The target was a carrier domain-containing protein from Sellimonas intestinalis: MSKNDICEKVMGILKQILDYNNGLIPTTYTEEFGERLSSIEFVTFIVEIESEFEIEIDDDDFELNNMDTVEKIANLVTRYLSEEASQ

The starting minibinder was: SPPRLIYRINQFLDLFRENGLDKTAESFEALVKANPEDEEALKEIFRRAFLVSYEVYKALKRGESLEPIANQ

The target site ran from a loop at L37 and S38 into a helix carrying S39, I40, F42, V43 and V47. Nearby lay hydrophobic F62 and L64 and acidic E35, E48, E50 and D59. Helix 1 of the binder met the S39 end, while helix 3 covered the hydrophobic patch and its acidic rim. All structures and effects on binding described here were computed, not measured.

## Mutant 1: L51D, Y57A

Introducing L51D and Y57A into the binder weakened predicted binding. In helix 3, L51 had rested against target D59 and F62, and Y57 had covered target V43, T44 and V47. The mutant could not be placed reliably. Aspartate beside D59 may have been repelled, and alanine offered little hydrophobic surface, but the two effects could not be separated.

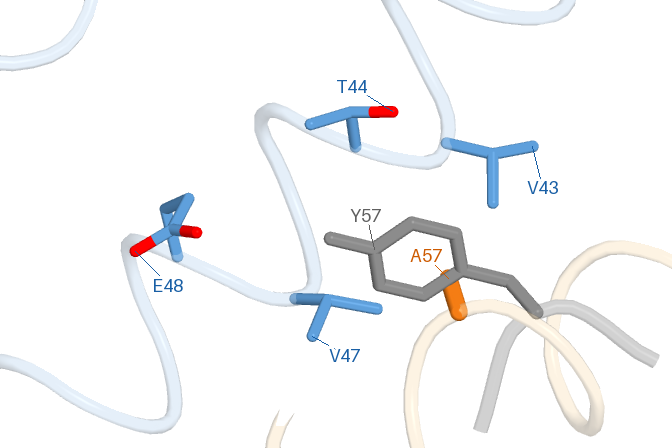
Y57A beside target V43, T44, V47 and E48, with the old side chain gray, the new one orange and target residues blue. Each close-up shows one of several predicted models, with close polar atoms joined by dashes; the text follows the consensus of the predictions, so the two can differ.

## Mutant 2: R8K, F46L

With R8K and F46L, the binder's modelled grip loosened. R8 in helix 1 had hydrogen-bonded to target S39, and F46 in helix 3 had leaned on target L64. Both substitutions looked conservative, yet no dependable complex emerged. Lysine has fewer hydrogen-bond donors than arginine, and leucine is smaller than phenylalanine, so either could have mattered.

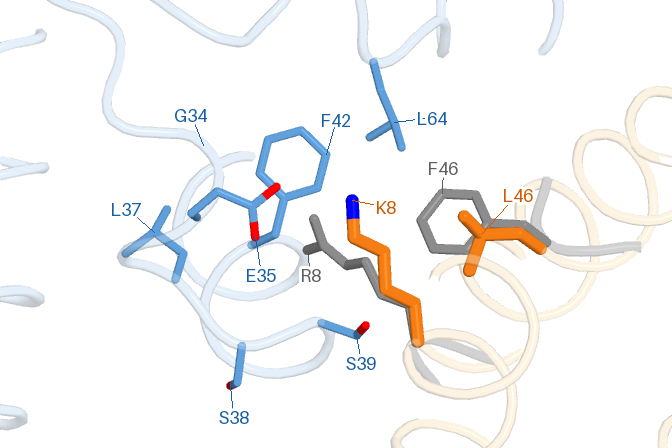
R8K and F46L, laid onto the earlier pose, near target S38, S39, F42 and L64.

## Mutant 3: R8I, Q11M, F46L, S53G

Given R8I, Q11M, F46L and S53G, expected binding was diminished, and the binder's position was uncertain. R8 and Q11 had both hydrogen-bonded to target S39, a role their nonpolar replacements were ill equipped to fill. F46L again shrank the side chain facing target L64. S53 had only grazed target V43, though glycine could have destabilized helix 3.

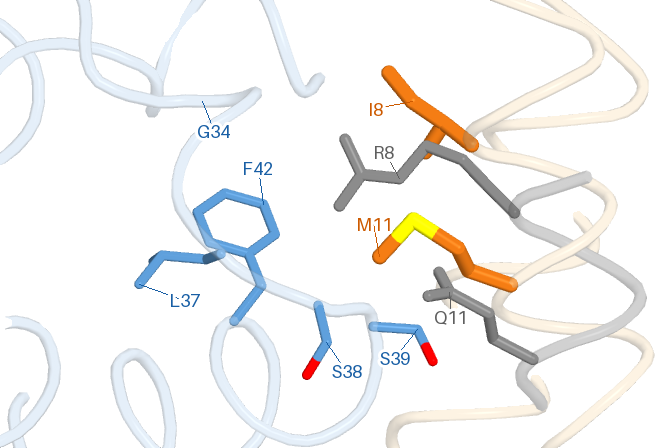
Q11M and R8I near target L37, S38, S39 and F42.

## Mutant 4: F46I, R47H, S53T, Y54Q

Together, F46I, R47H, S53T and Y54Q made the binder bind worse in the prediction, with no trustworthy pose. All lay in helix 3. R47 had reached the backbone of target D59, perhaps too far for histidine. The rings that had met target L64 (F46) and V47 and E50 (Y54) were also gone. No single mutation could be blamed.

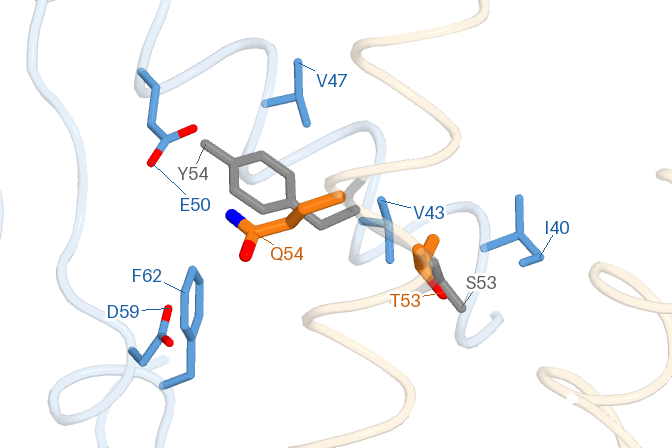
Y54Q and S53T, laid onto the earlier pose, near target V43, V47, E50 and F62.

## Mutant 5: Q11E

Q11E was a large upgrade to predicted binding and became the baseline. Like glutamine, glutamate lay against target S39 and hydrogen-bonded to its side chain and backbone, so the contacts alone did not explain the gain. S39 sat at the start of a helix, however, where exposed backbone NH groups and the helix dipole favor a negative charge. A carboxylate probably made the same bonds stronger.

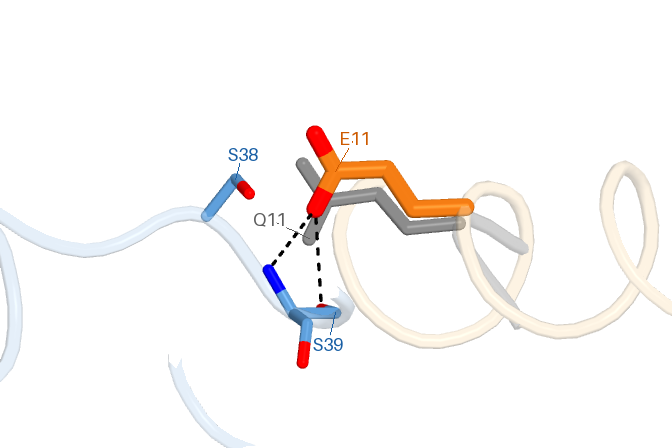
Q11E beside target S38 and S39.

## Mutant 6: F50I, L51Y

For predicted binding, F50I with L51Y was detrimental. Binder F50 had spanned target F42, V43, I46 and F62, whereas isoleucine reached only F42 and F62. Y51 kept the leucine's partners, D59 and F62. Binder Y57 traded target V47 for I40, and gains at binder R8 and S53 did not compensate. An underfilled hydrophobic patch seemed the likeliest cause.

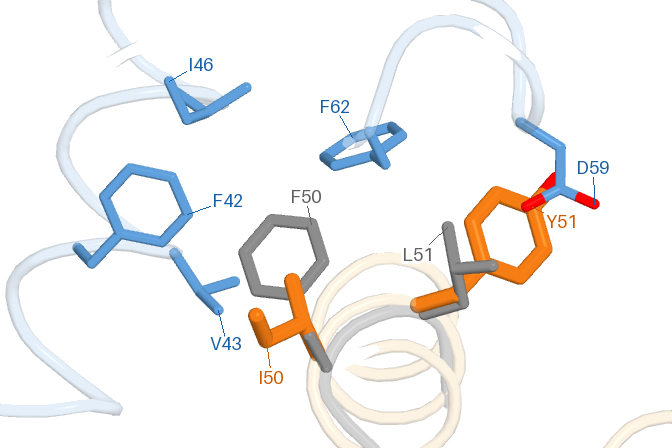
F50I and L51Y against target F42, V43, I46, D59 and F62.

## Mutant 7: L51K, Y54H

When L51K and Y54H were introduced, computed binding stayed about the same, and the baseline was retained. K51 gained a salt bridge to target D59 but left F62. H54 preserved the tyrosine's hydrogen bond to target E50 but lost V47. Binder R47 also released the D59 backbone, while R8 added bonds around S38 and S39. Gains and losses apparently cancelled.

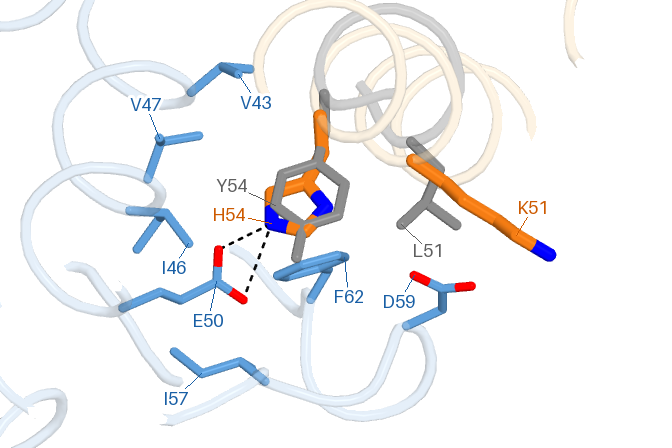
Y54H and L51K near target V47, E50, D59 and F62.

## Mutant 8: R4A, E11R, F46I, R47M

The binder was altered by R4A, E11R, F46I and R47M, and its predicted hold slackened greatly, leaving no credible pose. E11R reversed the charge facing target S39, making it a natural suspect. But R4A also removed the side chain paired with target E35, R47M could not donate hydrogen bonds to the D59 and F62 backbone, and F46I took the ring away from L64.

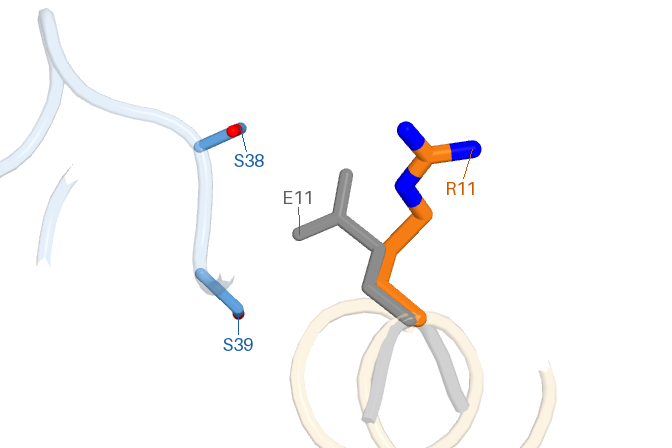
E11R, laid onto the earlier pose, beside target S38 and S39.

## Mutant 9: R4D, F50Y

With R4D and F50Y, the model expected far poorer binding and could not settle on a complex. Aspartate put a negative charge where binder R4 had formed a salt bridge with target E35. Tyrosine added a hydroxyl to the ring lying among target F42, V43, I46 and F62. Either repulsion or a buried polar group could have been responsible.

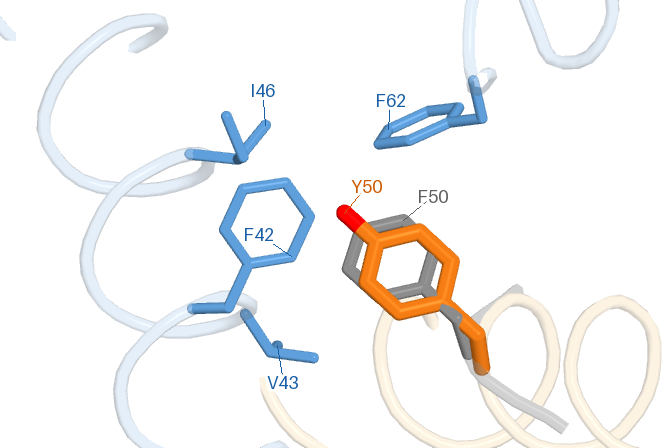
F50Y among target F42, V43, I46 and F62.

## Mutant 10: R4Y, Y54R

R4Y and Y54R made the binder a better predicted partner, and both were carried forward. Y4 merely rested against target E35, so that salt bridge was dispensable here. R54 kept the tyrosine's contacts with target V47 and F62, formed salt bridges with E50 and D59, and hydrogen-bonded to the I57 backbone. Binder K58 also paired with E50. A long cationic side chain plausibly suited this boundary between hydrophobic and acidic surfaces, although Y54R was not tested alone.

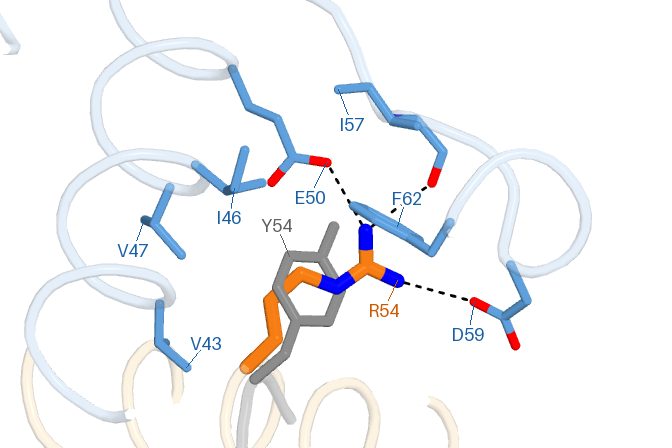
Y54R near target V47, E50, I57, D59 and F62.

## Mutant 11: R8I, L15G, S53A, R54E

The combination R8I, L15G, S53A and R54E was a severe downgrade in modelled binding, and the pose became unreliable. R54E set a carboxylate where target E50 and D59 would be expected to repel it. R8I removed the polar side chain beside target L37 and S39, and L15G stripped cover from I40. S53A changed only a marginal contact with V43.

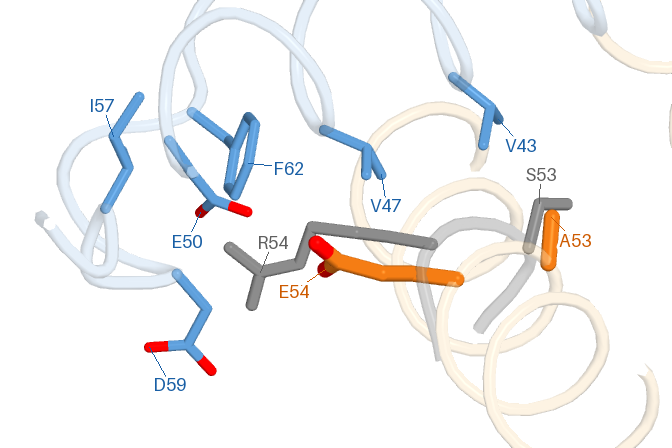
R54E and S53A near target V43, V47, E50 and D59.

## Mutant 12: F12L, L15W, Y57V, K61Q

For predicted binding, F12L, L15W, Y57V and K61Q were jointly beneficial, and this mutant became the baseline. L12 kept target S39 and I40 but lost V43, and W15 took over the contact with I40. V57 retained only V47, and Q61 gave up the salt bridge to E48. Meanwhile binder E11 settled against S38, and S53 against V43. The contacts did not readily explain the gain; smaller side chains may have let the helices seat better.

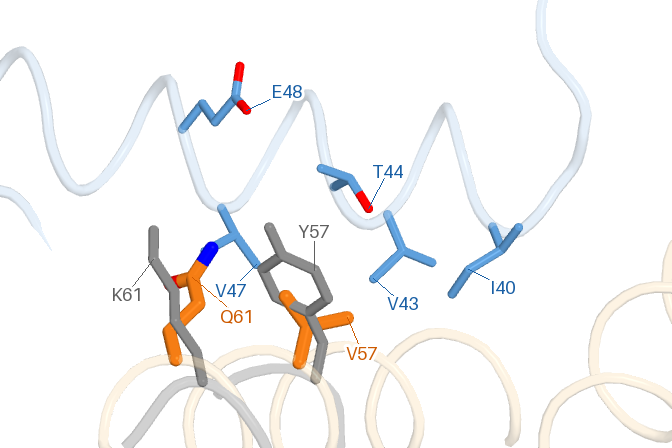
Y57V and K61Q near target V43, T44, V47 and E48.

## Mutant 13: R47M, R54H, V57Y, K58N

Once R47M, R54H, V57Y and K58N were introduced, computed binding weakened. M47 touched target F62 and L64 but lost the D59 backbone bond. H54 hydrogen-bonded to E50 without the arginine's salt bridges, and N58 lost the lysine's bridge to E50. Y57 regained V43 and T44, to no net benefit. Removing so much positive charge opposite the acidic rim was probably costly.

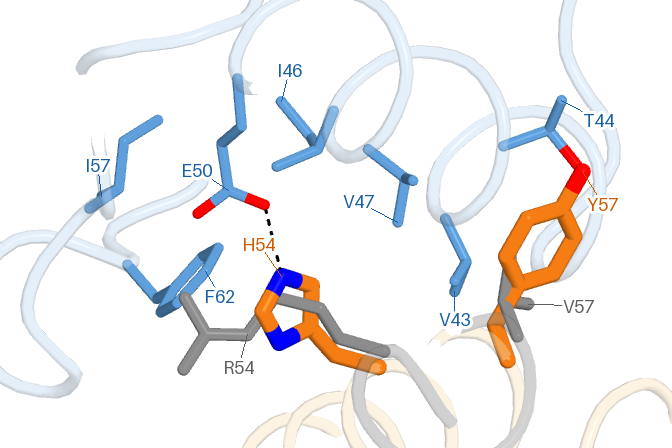
R54H and V57Y near target V43, T44, V47, E50 and F62.

## Mutant 14: W15D, K58H

W15D and K58H loosened the binder's predicted grip. D15 still touched target I40, but a small charged group is a poor partner for isoleucine. H58 stayed against target V47 while losing the salt bridge to E50, as expected of a shorter, mostly neutral side chain. Both changes could have contributed.

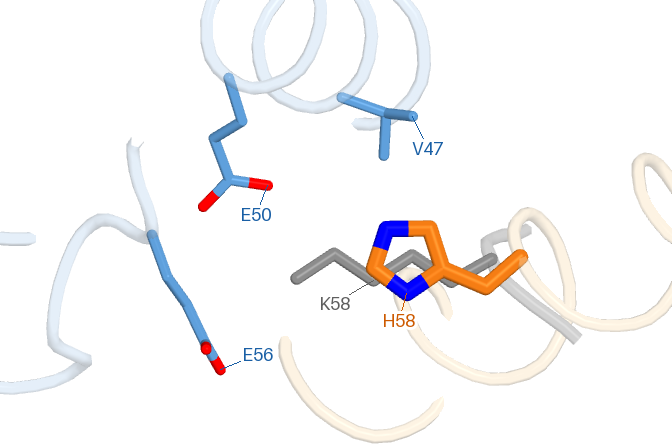
K58H near target V47, E50 and E56.

## Mutant 15: E11L

Given E11L alone, expected binding fell sharply. Glutamate had nestled against target S38 and S39 and hydrogen-bonded to S39, whereas leucine made no lasting contact. Binder L12 also slipped off I40, and F50 off I46, although V57 gained V43. This suggested that the carboxylate helped position the whole interface.

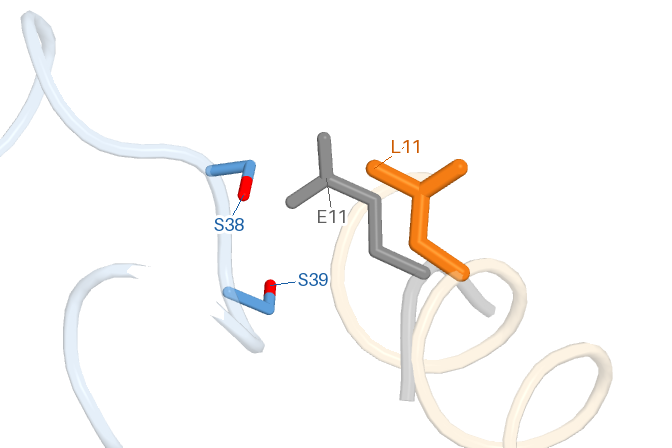
E11L beside target S38 and S39.

## Mutant 16: W15F, P36A, E40A, Q61K

With W15F, P36A, E40A and Q61K, the binder bound much as before in the model, so the baseline stood. F15 covered target I40 as tryptophan had, suggesting that either ring would serve. Binder positions 36, in a loop, and 40, in helix 3, remained clear of the target. K61 only brushed V47 and E48, without restoring the salt bridge.

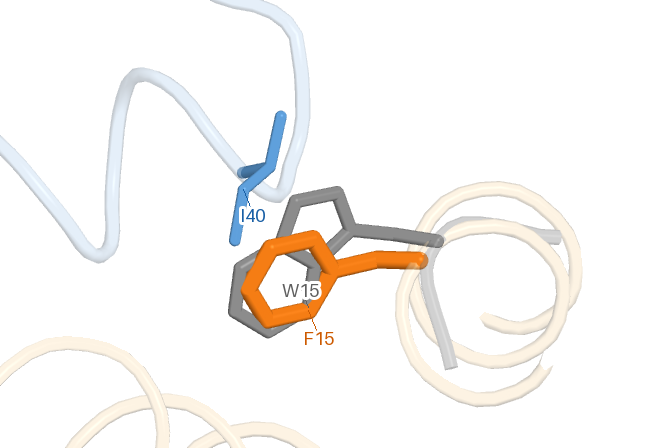
W15F against target I40.

## Mutant 17: F46Y, R54S

F46Y with R54S was roughly neutral for predicted binding and was not carried forward. Y46 kept the contacts with target S39 and L64 and added a hydrogen bond to S39. S54 lost the salt bridges to E50 and D59 and the bond to the I57 backbone. Either the new bond offset those losses, or R54 mattered less than its contacts implied.

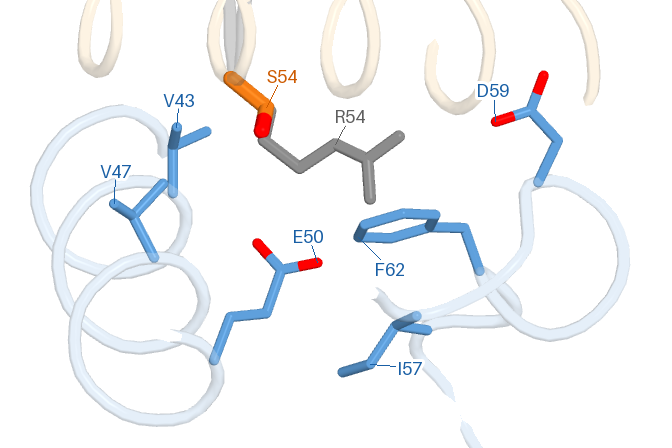
R54S near target V47, E50, D59 and F62.

## The resulting design

The best design was mutant 12, carrying R4Y, Q11E, F12L, L15W, Y54R, Y57V and K61Q: SPPYLIYRINELLDWFRENGLDKTAESFEALVKANPEDEEALKEIFRRAFLVSREVVKALQRGESLEPIANQ

Its interface was modelled with confidence, and its predicted binding was far better than at the start.

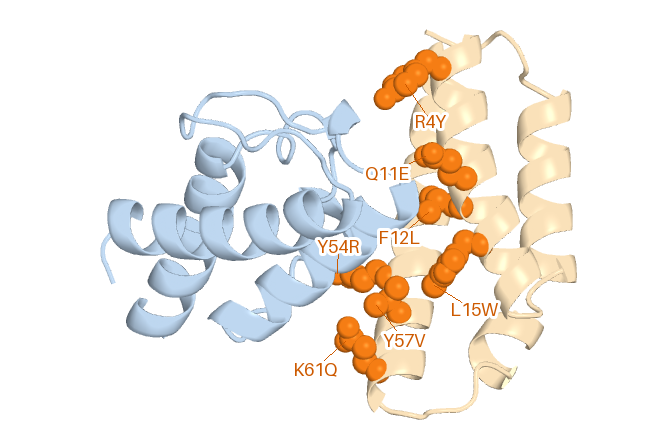
The final complex, with the target pale blue, the binder pale orange and side chains that differ from the start as orange spheres.

The predictions most clearly favored glutamate at binder position 11, hydrogen-bonded to target S39; glutamine was much poorer, and so was leucine. The remaining preferences were less certain because they came from combined mutations. In helix 1, they were R8 beside target L37 and S39, and hydrophobic residues at 12 and 15 over I40. In helix 3, they were an aromatic ring at 46 against target L64, phenylalanine at 50 across F42, V43, I46 and F62, and leucine at 51 beside F62, with valine sufficient at 57.

Along the target's acidic rim, the predictions favored binder R47, R54 and K58, although R54 was replaceable in the company of F46Y. They argued against acidic residues facing target E50 or D59, against removing that cluster of positive charges wholesale, against a smaller or more polar residue at binder position 50, and above all against giving up the carboxylate that met target S39.